Biochemist: The target is a DUF5655 domain-containing protein from Dyadobacter, possibly just one domain of it, and the binder is a 71-residue helical minibinder.

Target: MKKSKSAPSIKPMQKGYDSQISKLAKEIKVYAEEDHLKGKSDEVTELYESFRNAIQNLDPDIEIKPQKMVIGFTHRGKIFADVLVLKSELKCWINLKWGVLDDPKHISRDVSNVGTWGNGDYEIRVSDTKNLEYTMSLVKQALTN

Starting binder: PLTDLQAEDKAIALLMRLFDEGDEDAINGLGDLMMEIGPDLLRELVENMLSEEDSEIVMKAAEEYVRRAQQ

A model of the two together, with the target as the first chain:
């Protein structure tokens, strides 16, 4: 009998990739803001810190809930905004149903039909602090929802 | 053909499925996105959102999916 009859149908490389993805997907740990800022520029770090501080100033009961992909902001146990720290800017999702937000400057984007990742239908791209007070007027609306 | 914004939206949604929902099948979606926009643009999107280490793991898995799909 030839030893070559055994099929090479299973390779460590294929199992290794599946295993690494499974480990990443199932990883559970306590995340911190620092996990999101590691390796980021000083500019985006300062931008995030300004944005975070402005959010925290909206209400004394606001807490920060860092997660794997985003940093959640909670008020009385409910997430009202999520922040994704990118290399040079932030994305912020406001936890409101489309149609509820009063945004007369039209800086938010409808993401209700763009997938199922967020807790809200509004997205804001934040690249600087020039409009911070107005942006906080939008974020604040999710506190009262 | 996807715009840059549409590609970014899809990448974010798939990464959220993978990491926040623990849905390993999101890798198949990232592989499909790789075939649509090319590996270089997908790598830029993934590296914009994840650490270097996690990005490499995700990109390798998506590349393996594409390799299998093209056989």
């Amino acid at each position: 009998m030839k030893k070559s009859k055994s099929a090479p149908s299973i390779k460590p490389m294929q199992k290794g990739y599946d295993s690494q993805i499974s480990k990443l997907a199932k990883e559970i740990k306590v995340y911190a803001e620092e996990d999101h800022l590691k390796g980021k520029s000083d500019e985006v770090t300062e931008l995030y810190e300004s944005f975070r501080n402005a959010i925290q100033n909206l209400d004394p009961d606001i807490e920060i809930k860092p997660q794997k992909m985003v940093i959640g902001f909670t008020h009385r146990g409910k997430i009202f905004a999520d922040v994704l720290v990118l290399k040079s800017e932030l994305k912020c999702w406001i936890n409101l149903k489309w149609g509820v937000l009063d945004d007369p400057k039209h800086i938010s984007r409808d993401v209700s039909n763009v997938g199922t990742w967020g807790n809200g239908d509004y997205e804001i791209r934040v690249s600087d602090t020039k409009n911070l007070e107005y942006t906080m007027s939008l974020v604040k609306q999710a506190l009262t929802n | 053909p996807l715009t840059d914004l549409q590609a970014e939206d899809k990448a974010i949604a798939l990464l959220m499925r993978l990491f926040d929902e623990g849905d390993e099948d999101a890798i198949n979606g990232l592989g499909d996105l790789m075939m649509e926009i090319g590996p270089d643009l997908l790598r830029e999107l993934v590296e914009n959102m994840l650490s270097e280490e996690d990005s490499e793991i995700v990109m390798k898995a998506a590349e393996e999916y594409v390799r299998r799909a093209q056989q």

What does the site look like?

Structural biologist: It spans a target helix bearing I21 and L24, strands bearing L84, K91 and W93, and loops bearing K68, M69, V70, R109 and W117. Every structure and outcome here is a computed prediction, with no binding measured in an assay.

Biochemist: What happens to the starting binder with L5->V and D20->P in helix 1, plus I57->E in helix 4?

Structural biologist: That mutant is predicted to be very harmful, and the pose shifts. V5 loses leucine's contact with target R109, while P20 drifts from target K68 and M69 toward A25. Of target Q20, I21 and L24, E57 keeps only L24. Proline can disrupt a helix and a charge suits a greasy patch poorly, but we cannot apportion blame.

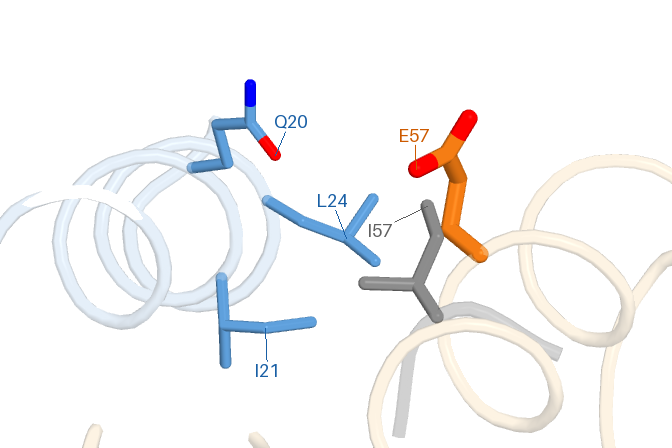
I57->E beside target Q20, I21 and L24, with the old side chain gray, the new one orange and target residues blue. Only one of the repeated predictions is pictured each time, with dashes for its possible hydrogen bonds; the text goes by what most predictions agree on, which may be fewer bonds.

Biochemist: What about D9->W, M16->F and D20->W, all in helix 1?

Structural biologist: Together they are predicted to be severely harmful. No reliable binding arrangement emerges, so there are no new contacts to read. Tryptophan cannot replace the salt bridge from D9 to target R109, and three aromatics may crowd this face, though no single edit is isolated.

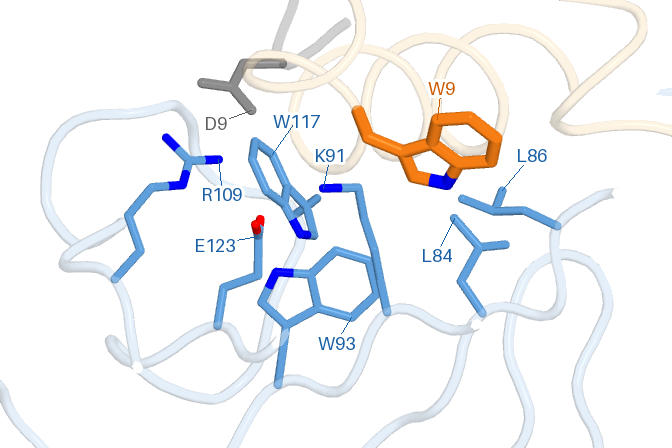
D9->W laid onto the earlier design's pose, near target K91, W93, R109 and E123.

Biochemist: And A13->F in helix 1, G22->E in the following loop and R68->M in helix 4?

Structural biologist: The combination is predicted to be harmful. A13 only grazes target W117, whereas F13 lies against W93, V114, G115 and W117. E22 hardly reaches the target, and M68 trades target Q14 for M13 and Y17. Binder E24 loses target I21. Extra packing does not guarantee improvement, and the responsible edit is unclear.

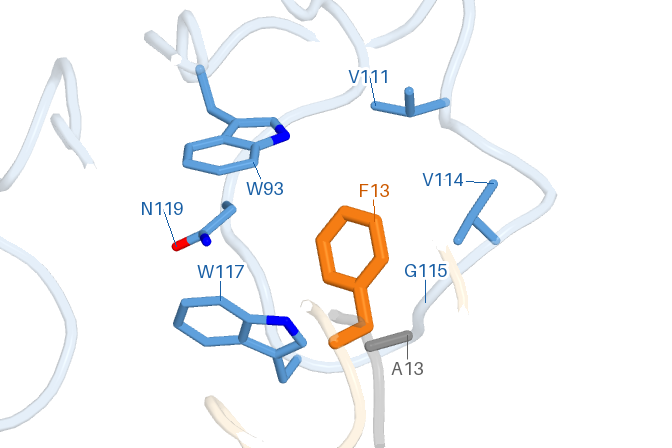
A13->F among target W93, V114, G115 and W117.

Biochemist: How does E47->F in helix 3 fare?

Structural biologist: It is predicted to be harmless, with no real gain. Both side chains merely brush target K87, so the position is probably too peripheral for charge or bulk to matter much.

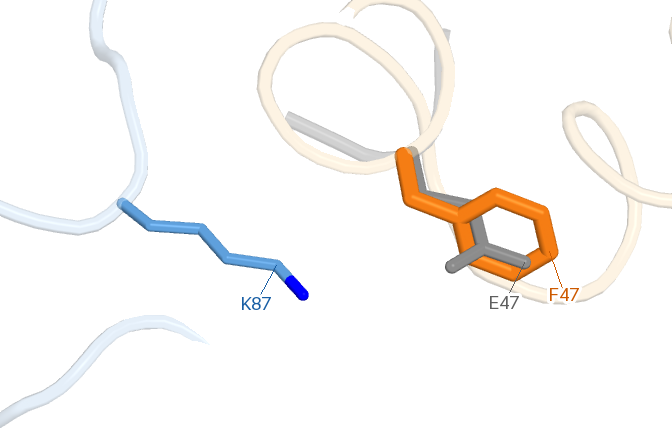
E47->F next to target K87.

Biochemist: What does R68->N do?

Structural biologist: This edit is also predicted to be harmless. Arginine rests on target Q14, while the shorter asparagine only skims K15. Binder L18 picks up target A25, and A61 picks up Y17. The arginine's contact appears dispensable.

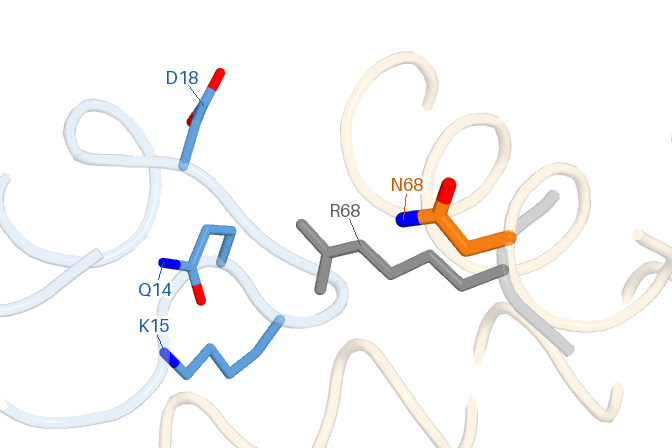
R68->N near target Q14, K15 and D18.

Biochemist: And L5->Q, near the start of helix 1?

Structural biologist: That is predicted to be helpful, and the mutant becomes the current lead. Glutamine lies against target R109 just as leucine does. A polar amide may suit this charged neighborhood better, but the contacts do not explain the gain: binder I12 actually loses target W93, and L50 loses M69.

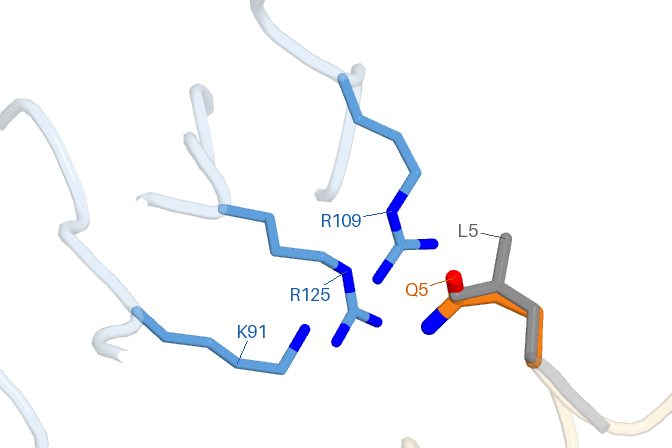
L5->Q beside target K91, R109 and R125.

Biochemist: With Q5 in place, what about M16->F alone?

Structural biologist: It is predicted to be harmless. Phenylalanine keeps methionine's contacts with target M69, V70, L84 and W117, and adds W93. This hydrophobic patch seems to accept either a flexible chain or a ring. The current lead keeps M16.

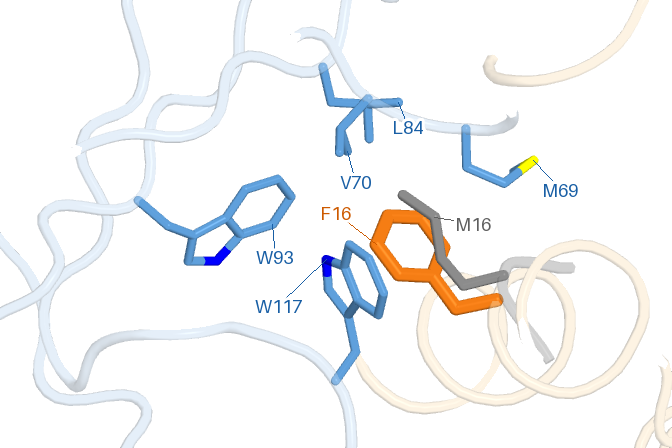
M16->F among target M69, V70, L84, W93 and W117.

Biochemist: What comes of G22->L in the loop?

Structural biologist: It is predicted to be very harmful. Leucine settles on target A25, which glycine scarcely reaches, and binder D54 gains a salt bridge to target K68. However, binder F19 loses its backbone hydrogen bond to K68, and M16 leaves target L84. The turn may need glycine's flexibility or small size.

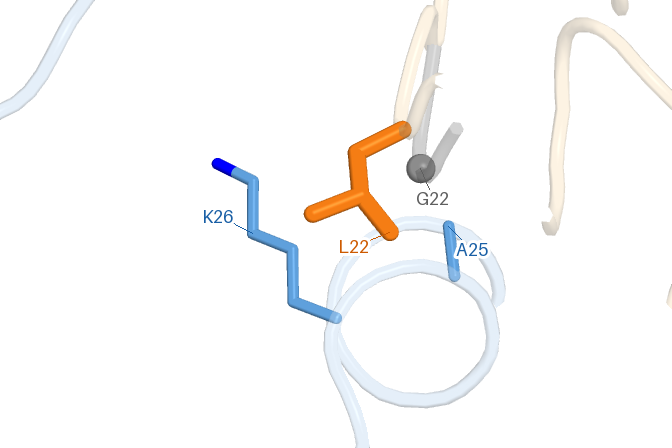
G22->L beside target A25 and K26.

Biochemist: How about D9->E in helix 1?

Structural biologist: That edit is predicted to be strongly harmful, despite keeping the charge. Glutamate retains the salt bridge to target R109 and the contact with V114, and even escapes the like charge of target E123. But binder E8 loses its salt bridge to target R125, and the links from M16 to L84 and F19's backbone to K68 disappear. One extra methylene may change how the helix sits.

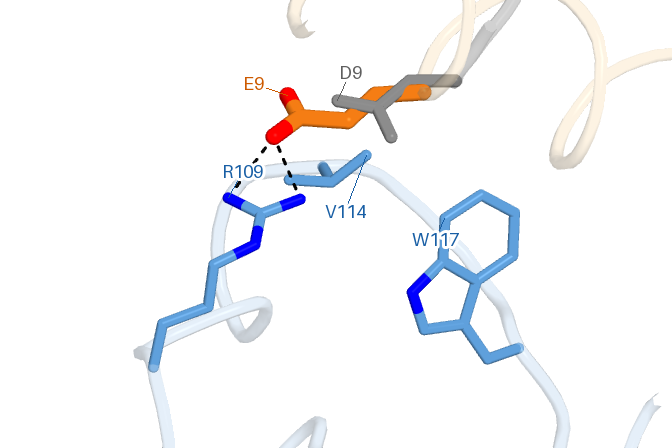
D9->E near target R109, V114 and W117.

Biochemist: What is the outcome for E64->W in helix 4?

Structural biologist: The swap is predicted to be harmful. Glutamate only brushes target K15, while tryptophan leans on Q14. Meanwhile, backbone hydrogen bonds from binder F19 to target K68 and binder N48 to target K87 are lost. A bulky ring at this edge may pull the interface out of register.

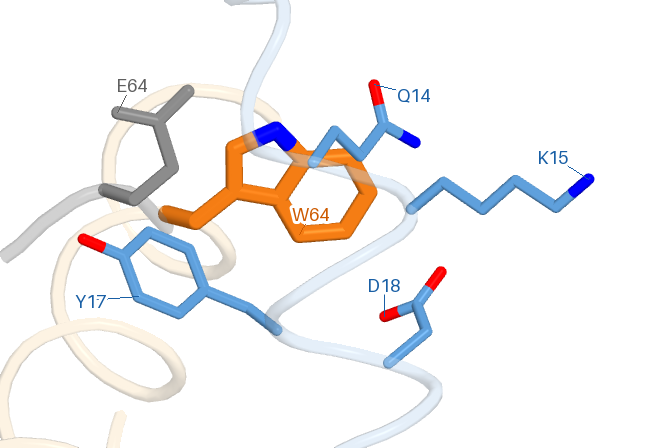
E64->W near target Q14, K15 and Y17.

Biochemist: And I57->L, in the same helix?

Structural biologist: It too is predicted to be harmful. Isoleucine covers target Q20, I21 and L24, but leucine reaches only Q20, and binder F19 again loses its backbone bond. The two are isomers, so branching near the backbone probably matters for fitting the target helix.

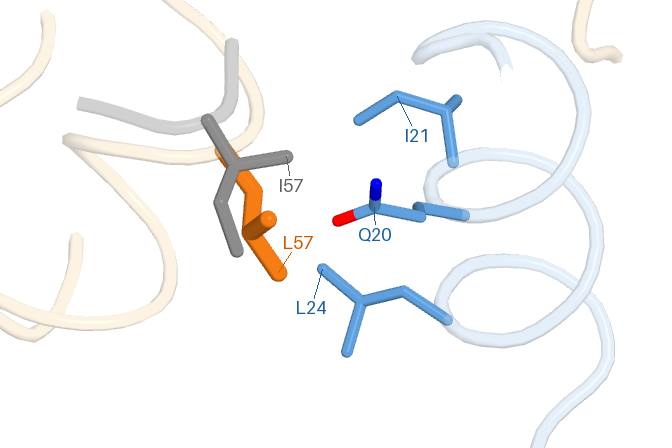
I57->L against target Q20, I21 and L24.

Biochemist: What about Q6->E and I12->T in helix 1, with R68->E?

Structural biologist: The set is predicted to be harmless, leaving the current lead unchanged. Position 6 has no stable target contact either way. The smaller T12 gives up target L84 and K91 for W117, and E68 leaves target K15 to skim K11 through Q14. Each edit may be tolerated, or their effects may cancel.

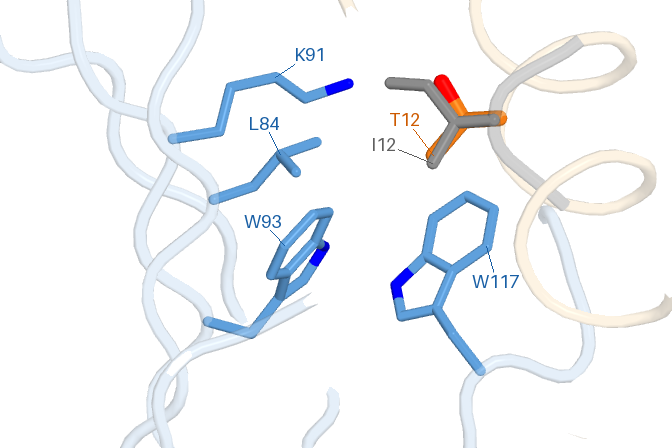
I12->T among target L84, K91, W93 and W117.

Biochemist: How do I12->T, M16->F and F19->L fare together along helix 1?

Structural biologist: They are predicted to be helpful, and all three join Q5 in the current lead. T12 again moves to target W117. F16 holds target M69, V70 and W117, without methionine's L84 contact. L19 keeps target L24 and M69, and stops packing on K68 while preserving the backbone hydrogen bond to it. Smaller neighbors might let the ring at 16 settle better, but no edit earns individual credit.

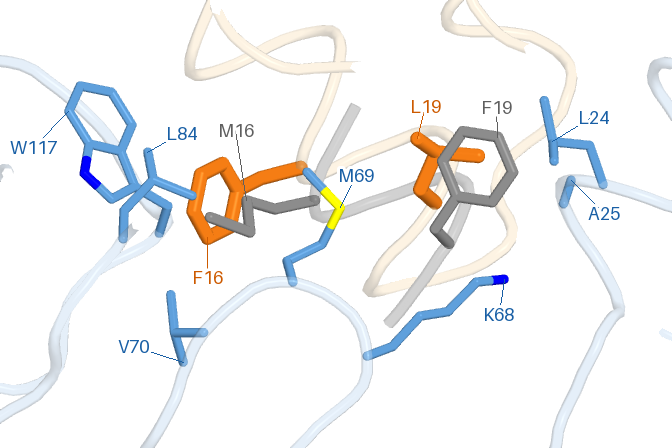
M16->F and F19->L beside target L24, K68, M69, V70 and W117.

Biochemist: From there, what does V58->L in helix 4 do?

Structural biologist: It is predicted to be harmful. Both residues only graze target I21 and L24, yet binder L18 and I57 lose I21, and D54 loses L24. New contacts elsewhere, including a hydrogen bond from binder D20 to target M69's backbone, do not compensate. The larger side chain may displace its neighbors.

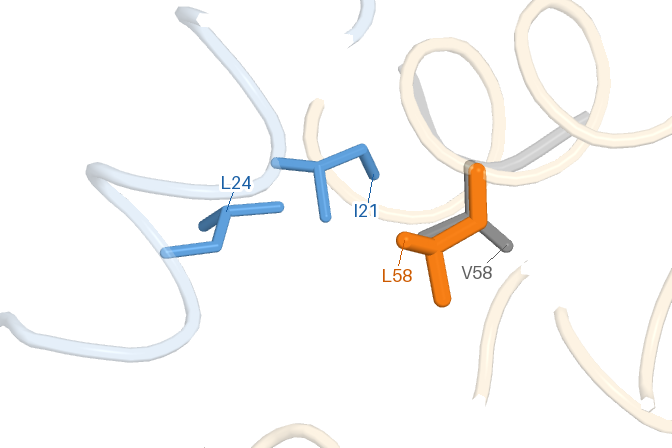
V58->L near target I21 and L24.

Biochemist: And R68->F?

Structural biologist: This one is predicted to be harmless. Arginine now rests on target G16, whereas phenylalanine finds P12, and binder L18 loses target I21. Position 68 changes partners readily, which suggests a loose edge. The current lead keeps arginine.

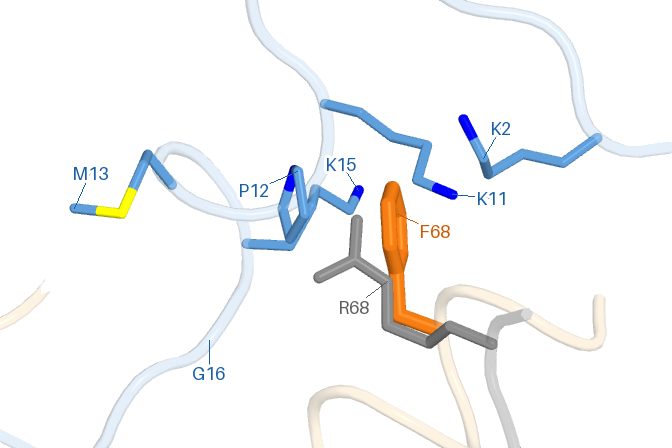
R68->F near target P12, M13, K15 and G16.

Biochemist: What about F16->Y and L19->D in helix 1, with L50->I in the loop after helix 3?

Structural biologist: That mutant is predicted to be severely harmful, and the binder shifts. Y16 abandons target M69 and V70, touching T116 and W117 instead. D19 forms a salt bridge with target K68 but loses L24, M69 and the backbone bond. Position 50 stays marginal to target M69. Polar groups in the hydrophobic center are a plausible cause, although the edits are not separated.

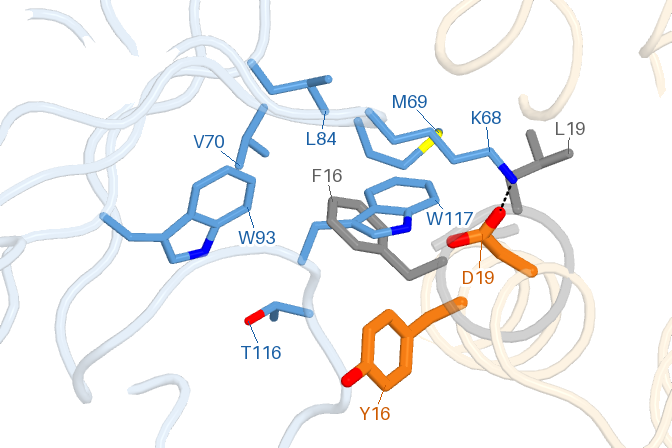
F16->Y and L19->D near target K68, M69, V70, T116 and W117.

Biochemist: How does E64->S fare?

Structural biologist: It is predicted to be harmless, and is not carried forward. Glutamate barely reaches target G16, while serine sits against Y17. Set beside the tryptophan result, this suggests that losing the charge is tolerable here but adding bulk is not.

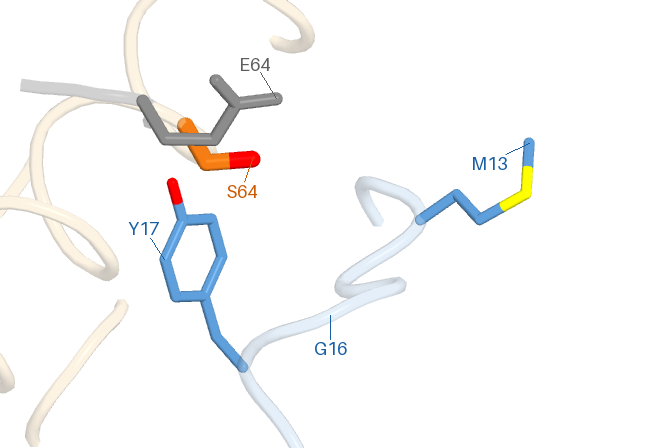
E64->S near target M13, G16 and Y17.

Biochemist: Which design is best overall?

Structural biologist: The one carrying L5->Q, I12->T, M16->F and F19->L. It is predicted to be far better than the start, with a confidently modelled interface.

Final binder: PLTDQQAEDKATALLFRLLDEGDEDAINGLGDLMMEIGPDLLRELVENMLSEEDSEIVMKAAEEYVRRAQQ

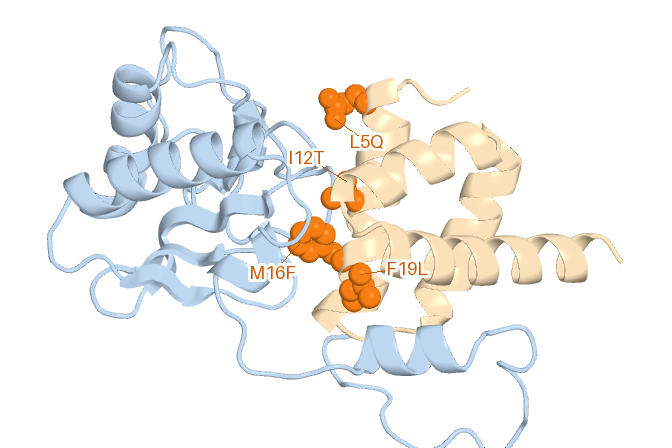
The final complex, with the target pale blue, the binder pale orange and side chains that differ from the start as orange spheres.

Biochemist: So what does this target want from a binder?

Structural biologist: The predictions favor a hydrophobic center on helix 1, with F16 on target M69, V70 and W117, and L19 on L24 and M69, accompanied by a small T12 against W117. The backbone hydrogen bond from position 19 to target K68 is absent in several harmful mutants and seems worth preserving. At the charged end, they favor Q5 and specifically aspartate at 9 against target R109, with E8 bridging target K91 and R125.

Binder I27, I57 and A61 cover target I21, with isoleucine preferred over leucine at 57. Binder E24 pairs with target S22 and K26, N28 with Y17, and N48 with the backbone of K87. Positions 47 and 68 look permissive.

The predictions argue against replacing G22, enlarging positions 58 or 64, lengthening D9 and, less certainly, putting polar groups at 16 and 19. Above all, they disfavor new local contacts that come at the expense of the fit elsewhere.